Biochemist: The target is a bacterial BrnT family toxin, with this sequence: MVKFKTYEWDSENTSHILRHEVIPNEVEEACYNNPVLLKTREGRYLALGRSDAGRYLSVVLIPKGKGAVRVITARDMDYKERNLFERKKK

The starting minibinder is: MSEELREMLARVDRLIERFREVFGEKAEEELREDVEEARREYDDEGLLRKLQRLARALQMTLDRAQ

The predicted pose of the binder on its target:
């Protein structure tokens, strides 16, 4: 089970996810709670996971080395992502 | 416009000002653009609900940073 050690947050990505009413704590929770991880183009990953409160989040992130990641964006899962997440969960 | 909506608009404005102080002008600009889009997109009830969610998220983000 892969767990990220640190999350890179700055004003840019923090304000960006607020447009979807998502906060850093929810992103970190969704990425910790056994997410479905999919490798995407350009070295990015899509993490589909749930916050502690049960919110279904779609997180795009890029590894920065040494267990660190930068969050590119995060929002509620769409219909296709929710179905994929549910299919992959046992 | 309802008094509840007017009060929430004022609260979000103050939170965004505090957000600018912590996260800078670009972060503020992005959030104000989001509010302006919401004002064009939603009726009063929808706007109130959006602003309530945004205010909560802003407050929690500010608390985390401090």
């Amino acid at each position: 089970m892969v767990k990220f050690k640190t999350y890179e947050w700055d004003s840019e990505n923090t304000s960006h996810i607020l447009r979807h009413e998502v906060i850093p704590n929810e992103v970190e929770e969704a990425c910790y709670n056994n997410p479905v991880l999919l490798k995407t183009r350009e070295g990015r990953y899509l993490a589909l996971g749930r916050s502690d409160a049960g919110r279904y989040l779609s997180v795009v992130l890029i590894p920065k080395g040494k267990g660190a990641v930068r969050v590119i964006t995060a929002r509620d899962m769409d219909y296709k992502e929710r179905n994929l997440f549910e299919r992959k969960k046992k | 416009m309802s008094e509840e909506l007017r009060e929430m608009l004022a609260r979000v404005d103050r939170l965004i000002e505090r957000f600018r102080e912590v996260f800078g002008e670009k972060a503020e600009e992005e959030l104000r653009e989001d509010v302006e889009e919401a004002r064009r997109e939603y009726d009063d009830e929808g706007l109130l609900r959006k602003l309530q969610r945004l205010a909560r998220a802003l407050q929690m983000t500010l608390d985390r940073a401090q």

Structural biologist: Every structure here is a prediction, and all statements about binding are inferred from those structures without any measurement.

Biochemist: What does R64W do in the binder's third helix?

Structural biologist: The mutant is expected to be a much weaker binder than the starting design. R64 rests against the target's P24, hydrogen-bonds to N25 and forms a salt bridge with E28. Tryptophan cannot supply that charge, and no reliable pose emerges to show what it does instead.

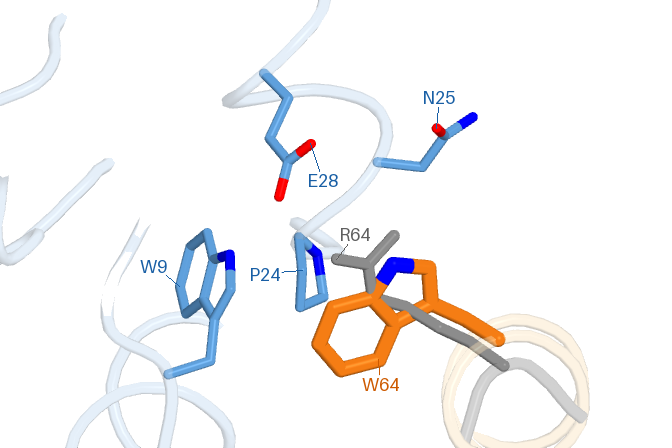
R64W near target W9, P24, N25 and E28, with the old side chain gray, the new one orange and target residues blue. In every panel, a dashed line is a polar contact in that particular model; the text follows the consensus of the predictions, so the two can differ.

Biochemist: And F23R, in the first helix?

Structural biologist: Predicted affinity is far lower. The F23 ring lies against the target's S11 and T14, whereas the arginine mutant cannot be placed with confidence. A flexible, charged chain is probably a poor substitute for a broad nonpolar face. The starting design remains the running best.

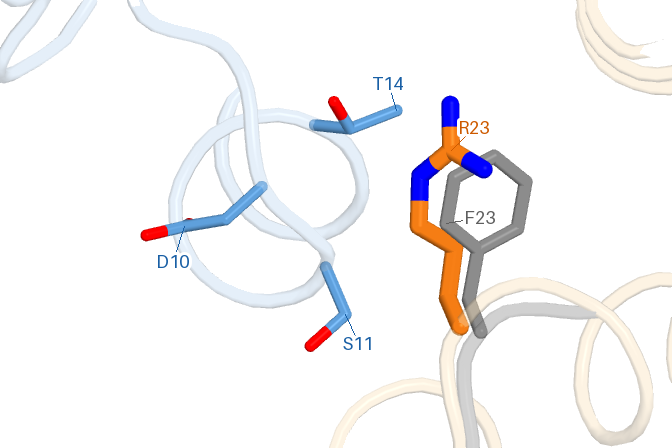
F23R laid onto the earlier design's pose, beside target D10, S11 and T14.

Biochemist: What about L54F, in the third helix?

Structural biologist: The modelled interface improves. L54 only grazes the target's L18 and E21, while phenylalanine packs against L18, plausibly burying more of that hydrophobic side chain. Elsewhere, binder E30 stops packing on the target's R19, and binder D34 no longer sits near the like-charged E21, which may also help. This mutant becomes the running best.

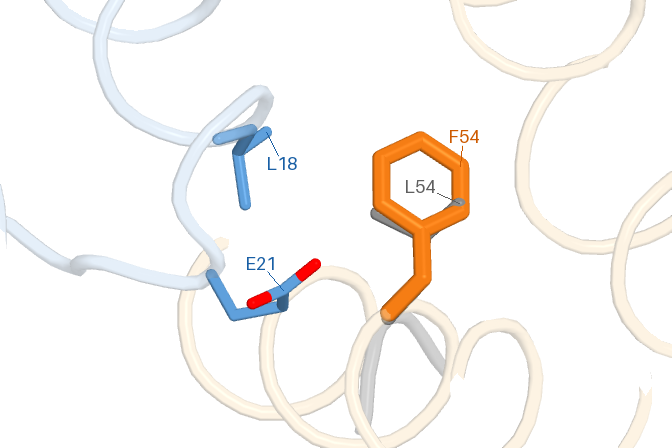
L54F with target L18 and E21.

Biochemist: With F54 in place, how does K50R fare?

Structural biologist: Its predicted affinity is much lower than that of the running best. K50 hydrogen-bonds to the backbone of the target's R19 and makes a salt bridge with E21. Arginine keeps both interactions and also packs on E21, so the contacts do not explain the drop.

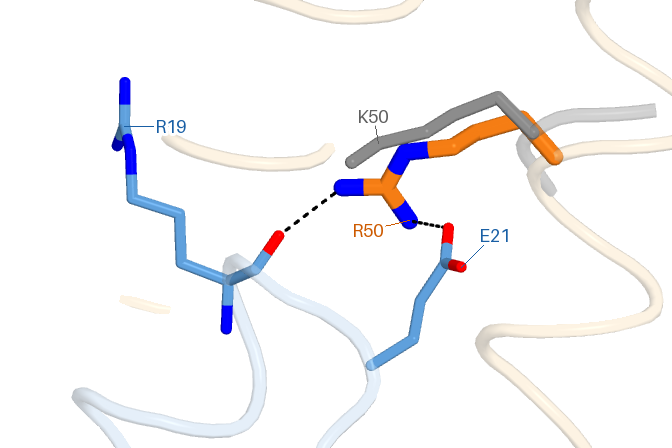
K50R with target R19 and E21.

Biochemist: What happens with R64W on the F54 background?

Structural biologist: Predicted affinity is about unchanged. The hydrogen bond to N25 and the salt bridge with E28 go, but tryptophan keeps the contact with P24 and reaches the target's W9. Binder E30 also gains packing on the target's H16. Aromatic packing may offset the lost polar contacts, and the contrast with the earlier R64W mutant suggests that the background matters. The running best keeps R64.

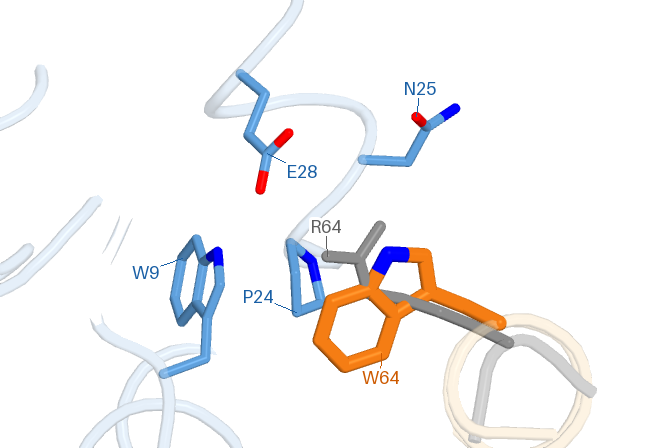
R64W with target W9, P24, N25 and E28.

Biochemist: And R64K?

Structural biologist: This mutant is expected to be a weaker binder. Lysine merely packs on N25, giving up arginine's hydrogen bond, salt bridge and contact with P24, although binder E30 again gains packing on H16. The shorter chain apparently reaches less well, and it offers no ring to compensate.

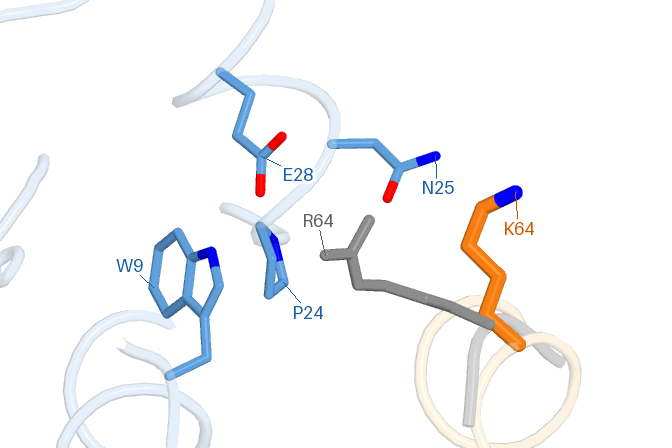
R64K with target W9, P24, N25 and E28.

Biochemist: What does R53P do in the third helix?

Structural biologist: The modelled interface deteriorates sharply. R53 lies against the target's E21 and forms a salt bridge with it, while the mutant has no trustworthy pose. Proline removes the charge and lacks the backbone NH that a helix uses for hydrogen bonding, so either effect could be responsible.

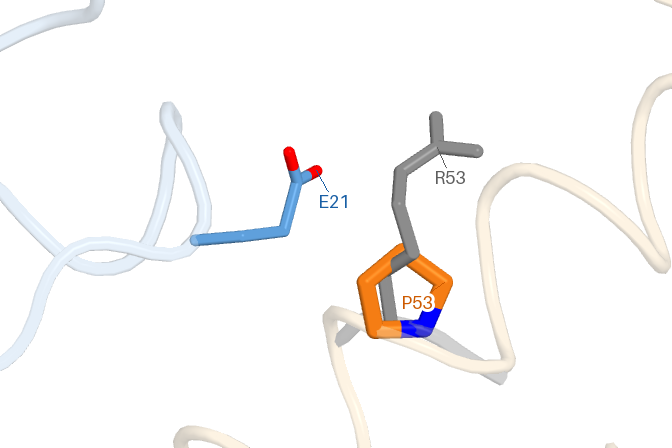
R53P laid onto the earlier design's pose, beside target E21.

Biochemist: How about F23S?

Structural biologist: We expect a far weaker binder. Where phenylalanine covers the target's S11 and T14, serine only brushes S11. Binder L31 picks up a contact with the target's S15, but that seems to be little compensation for losing the ring.

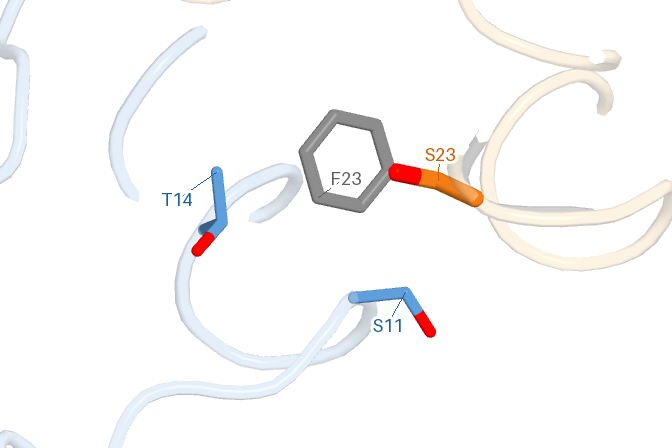
F23S with target S11 and T14.

Biochemist: And F23L at the same position?

Structural biologist: Predicted affinity is lower, though the fall is less severe than with serine. Leucine still packs on S11 but loses T14. Its nonpolar character probably suits the site, while its smaller size leaves part of the surface uncovered. F23 stays.

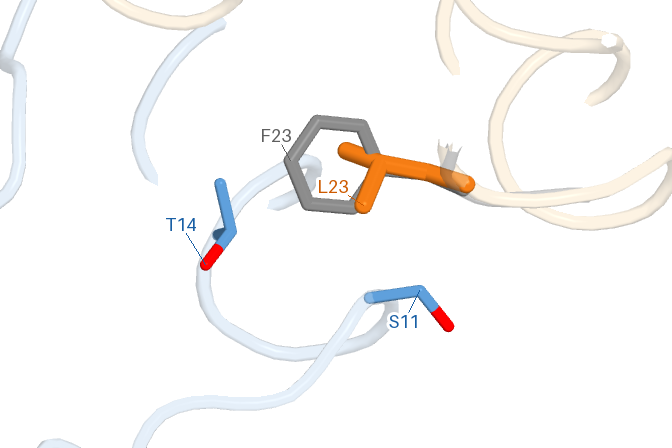
F23L with target S11 and T14.

Biochemist: What about L58I, in the third helix?

Structural biologist: The mutant is expected to be a stronger binder. L58 makes only glancing contact with the target's L18, whereas isoleucine packs against it. The two are the same size, so branching closer to the backbone presumably puts nonpolar atoms where L18 can meet them. The running best now carries F54 and I58.

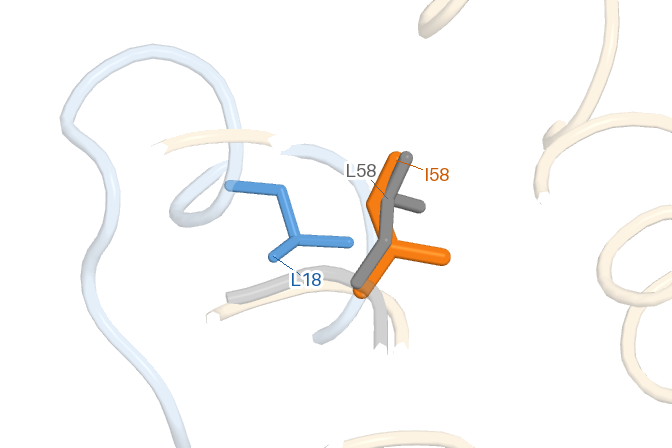
L58I with target L18.

Biochemist: How does R64K behave on that background?

Structural biologist: Predicted affinity is far lower. R64 still engages the target's P24, N25 and E28 in the running best, but the lysine mutant yields no dependable pose. Together with the earlier lysine result, this suggests that positive charge alone is insufficient here.

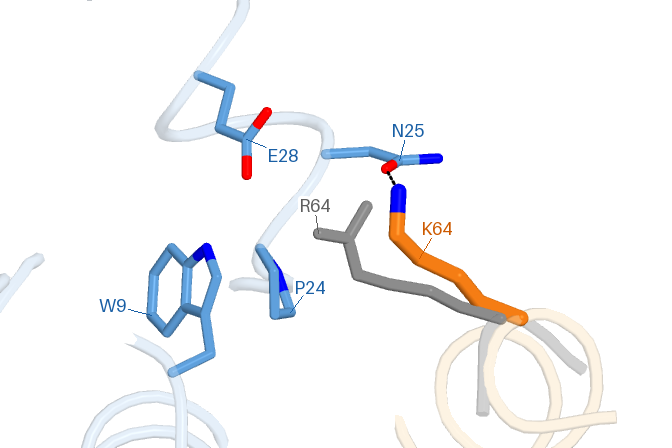
R64K with target W9, P24, N25 and E28.

Biochemist: What does E30D do in the second helix?

Structural biologist: The modelled interface holds roughly steady. E30 packs against and hydrogen-bonds to the target's S15 and H16, while the shorter aspartate retains only the hydrogen bond to S15. The lost contacts therefore appear to contribute little. The substitution is not carried forward.

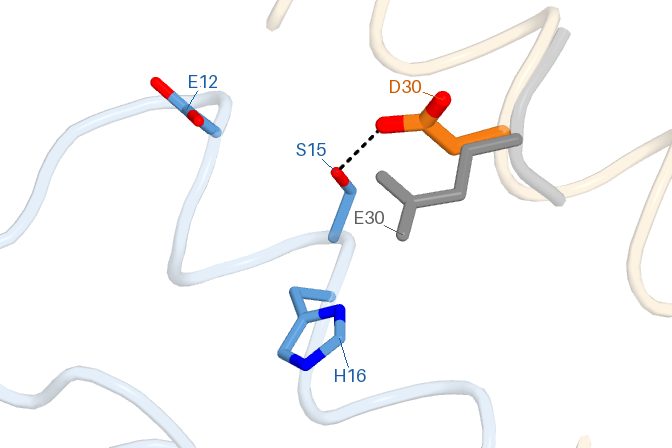
E30D with target E12, S15 and H16.

Biochemist: And A57V, in the third helix?

Structural biologist: That mutant is expected to be a much weaker binder. A57 sits against the target's E21, and with valine the complex cannot be modelled confidently. The extra methyl groups may crowd a close approach between the chains, and valine is also less favorable in a helix.

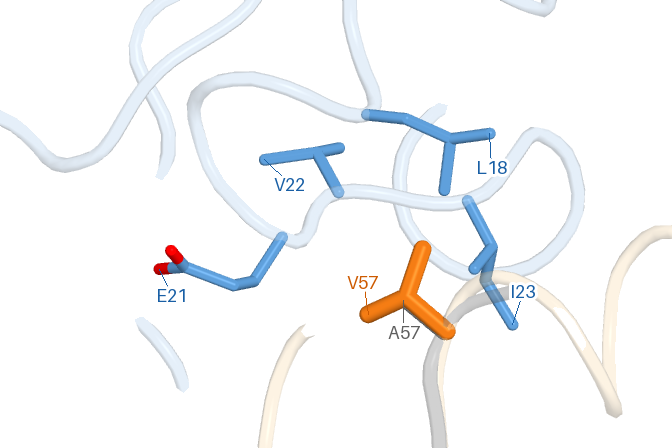
A57V laid onto the earlier design's pose, beside target L18, E21, V22 and I23.

Biochemist: What about R64H?

Structural biologist: The modelled interface deteriorates greatly. Arginine's contacts with P24, N25 and E28 give way to an uncertain pose. Histidine is shorter and mostly neutral, so it may offer neither arginine's charged reach nor tryptophan's broad packing surface.

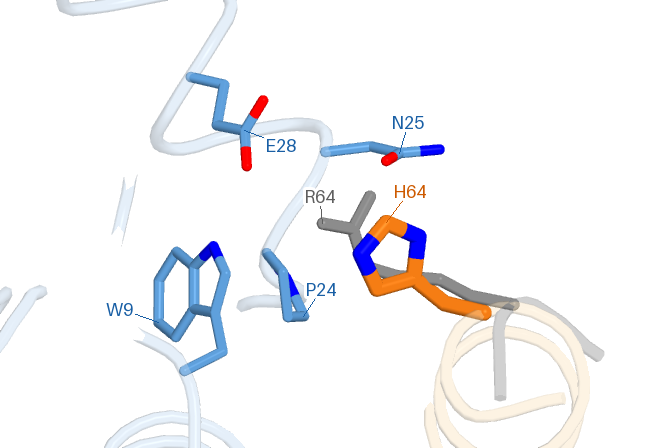
R64H with target W9, P24, N25 and E28.

Biochemist: How does F23E fare?

Structural biologist: Predicted affinity falls a long way. Like leucine, glutamate keeps the packing on S11 and loses T14, but it also brings a charge that is costly to shield from water. All the substitutions here fit a preference for a large nonpolar side chain.

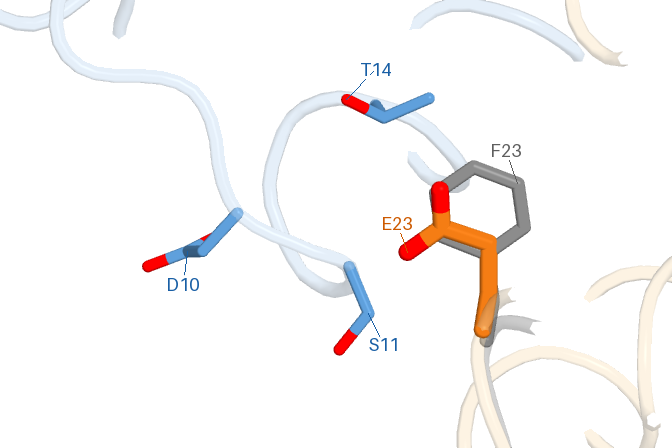
F23E with target D10, S11 and T14.

Biochemist: And K50R, with both F54 and I58 present?

Structural biologist: It is expected to be a weaker binder than the running best. Lysine and arginine each hydrogen-bond to the R19 backbone, pack on E21 and form a salt bridge with it. Again, the contacts leave the difference unexplained, and K50 stays.

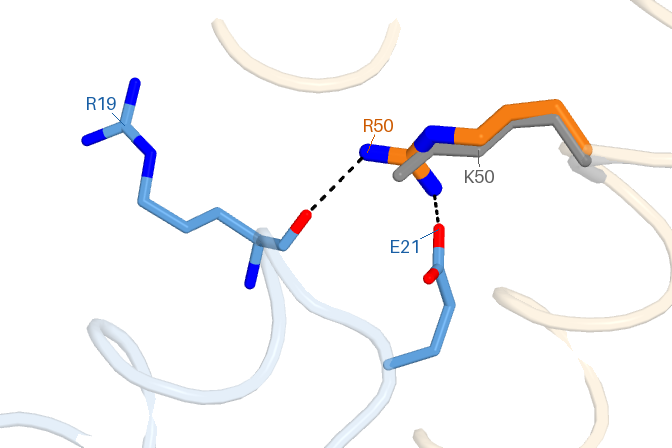
K50R with target R19 and E21.

Biochemist: Which design is best overall?

Structural biologist: The one carrying L54F and L58I, which has a confidently modelled interface and a far higher predicted affinity than the start. Its sequence is: MSEELREMLARVDRLIERFREVFGEKAEEELREDVEEARREYDDEGLLRKLQRFARAIQMTLDRAQ

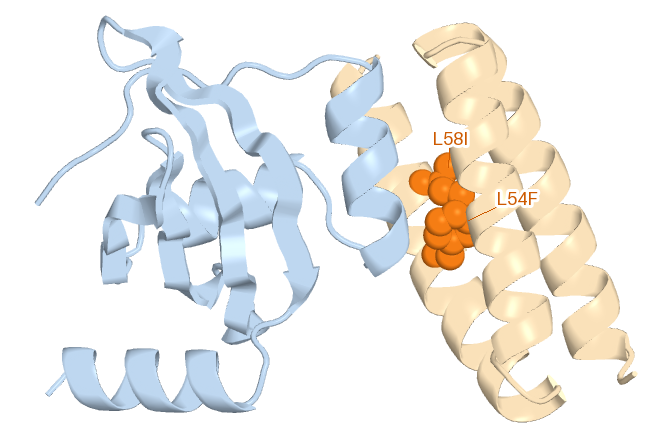
The final complex, with the target pale blue, the binder pale orange and the substituted side chains, F54 and I58, as orange spheres.

Biochemist: So what does this target want from a binder?

Structural biologist: The predictions favor close hydrophobic packing around the target's L18. Binder F54 and I58 each improve it, joining F19 and L31. Nearby, they favor phenylalanine at binder position 23 to cover the target's S11 and T14, with leucine falling short and small or charged residues faring much worse.

Around the target's E21, the preference is for lysine at binder position 50, arginine at 53 and a small alanine at 57. Binder position 30 accepts either acidic residue opposite the target's S15. Binder D34 and E37 meet the target's R19, and binder M60 meets I23, but those positions are untested.

At binder position 64, arginine is the most dependable choice for the target's P24, N25 and E28, with tryptophan matching it in only one background. The predictions argue against lysine or histidine there, arginine at 50, proline at 53 and valine at 57. Even a substitution that preserves charge can lower predicted affinity, so length and shape need as much attention as chemistry.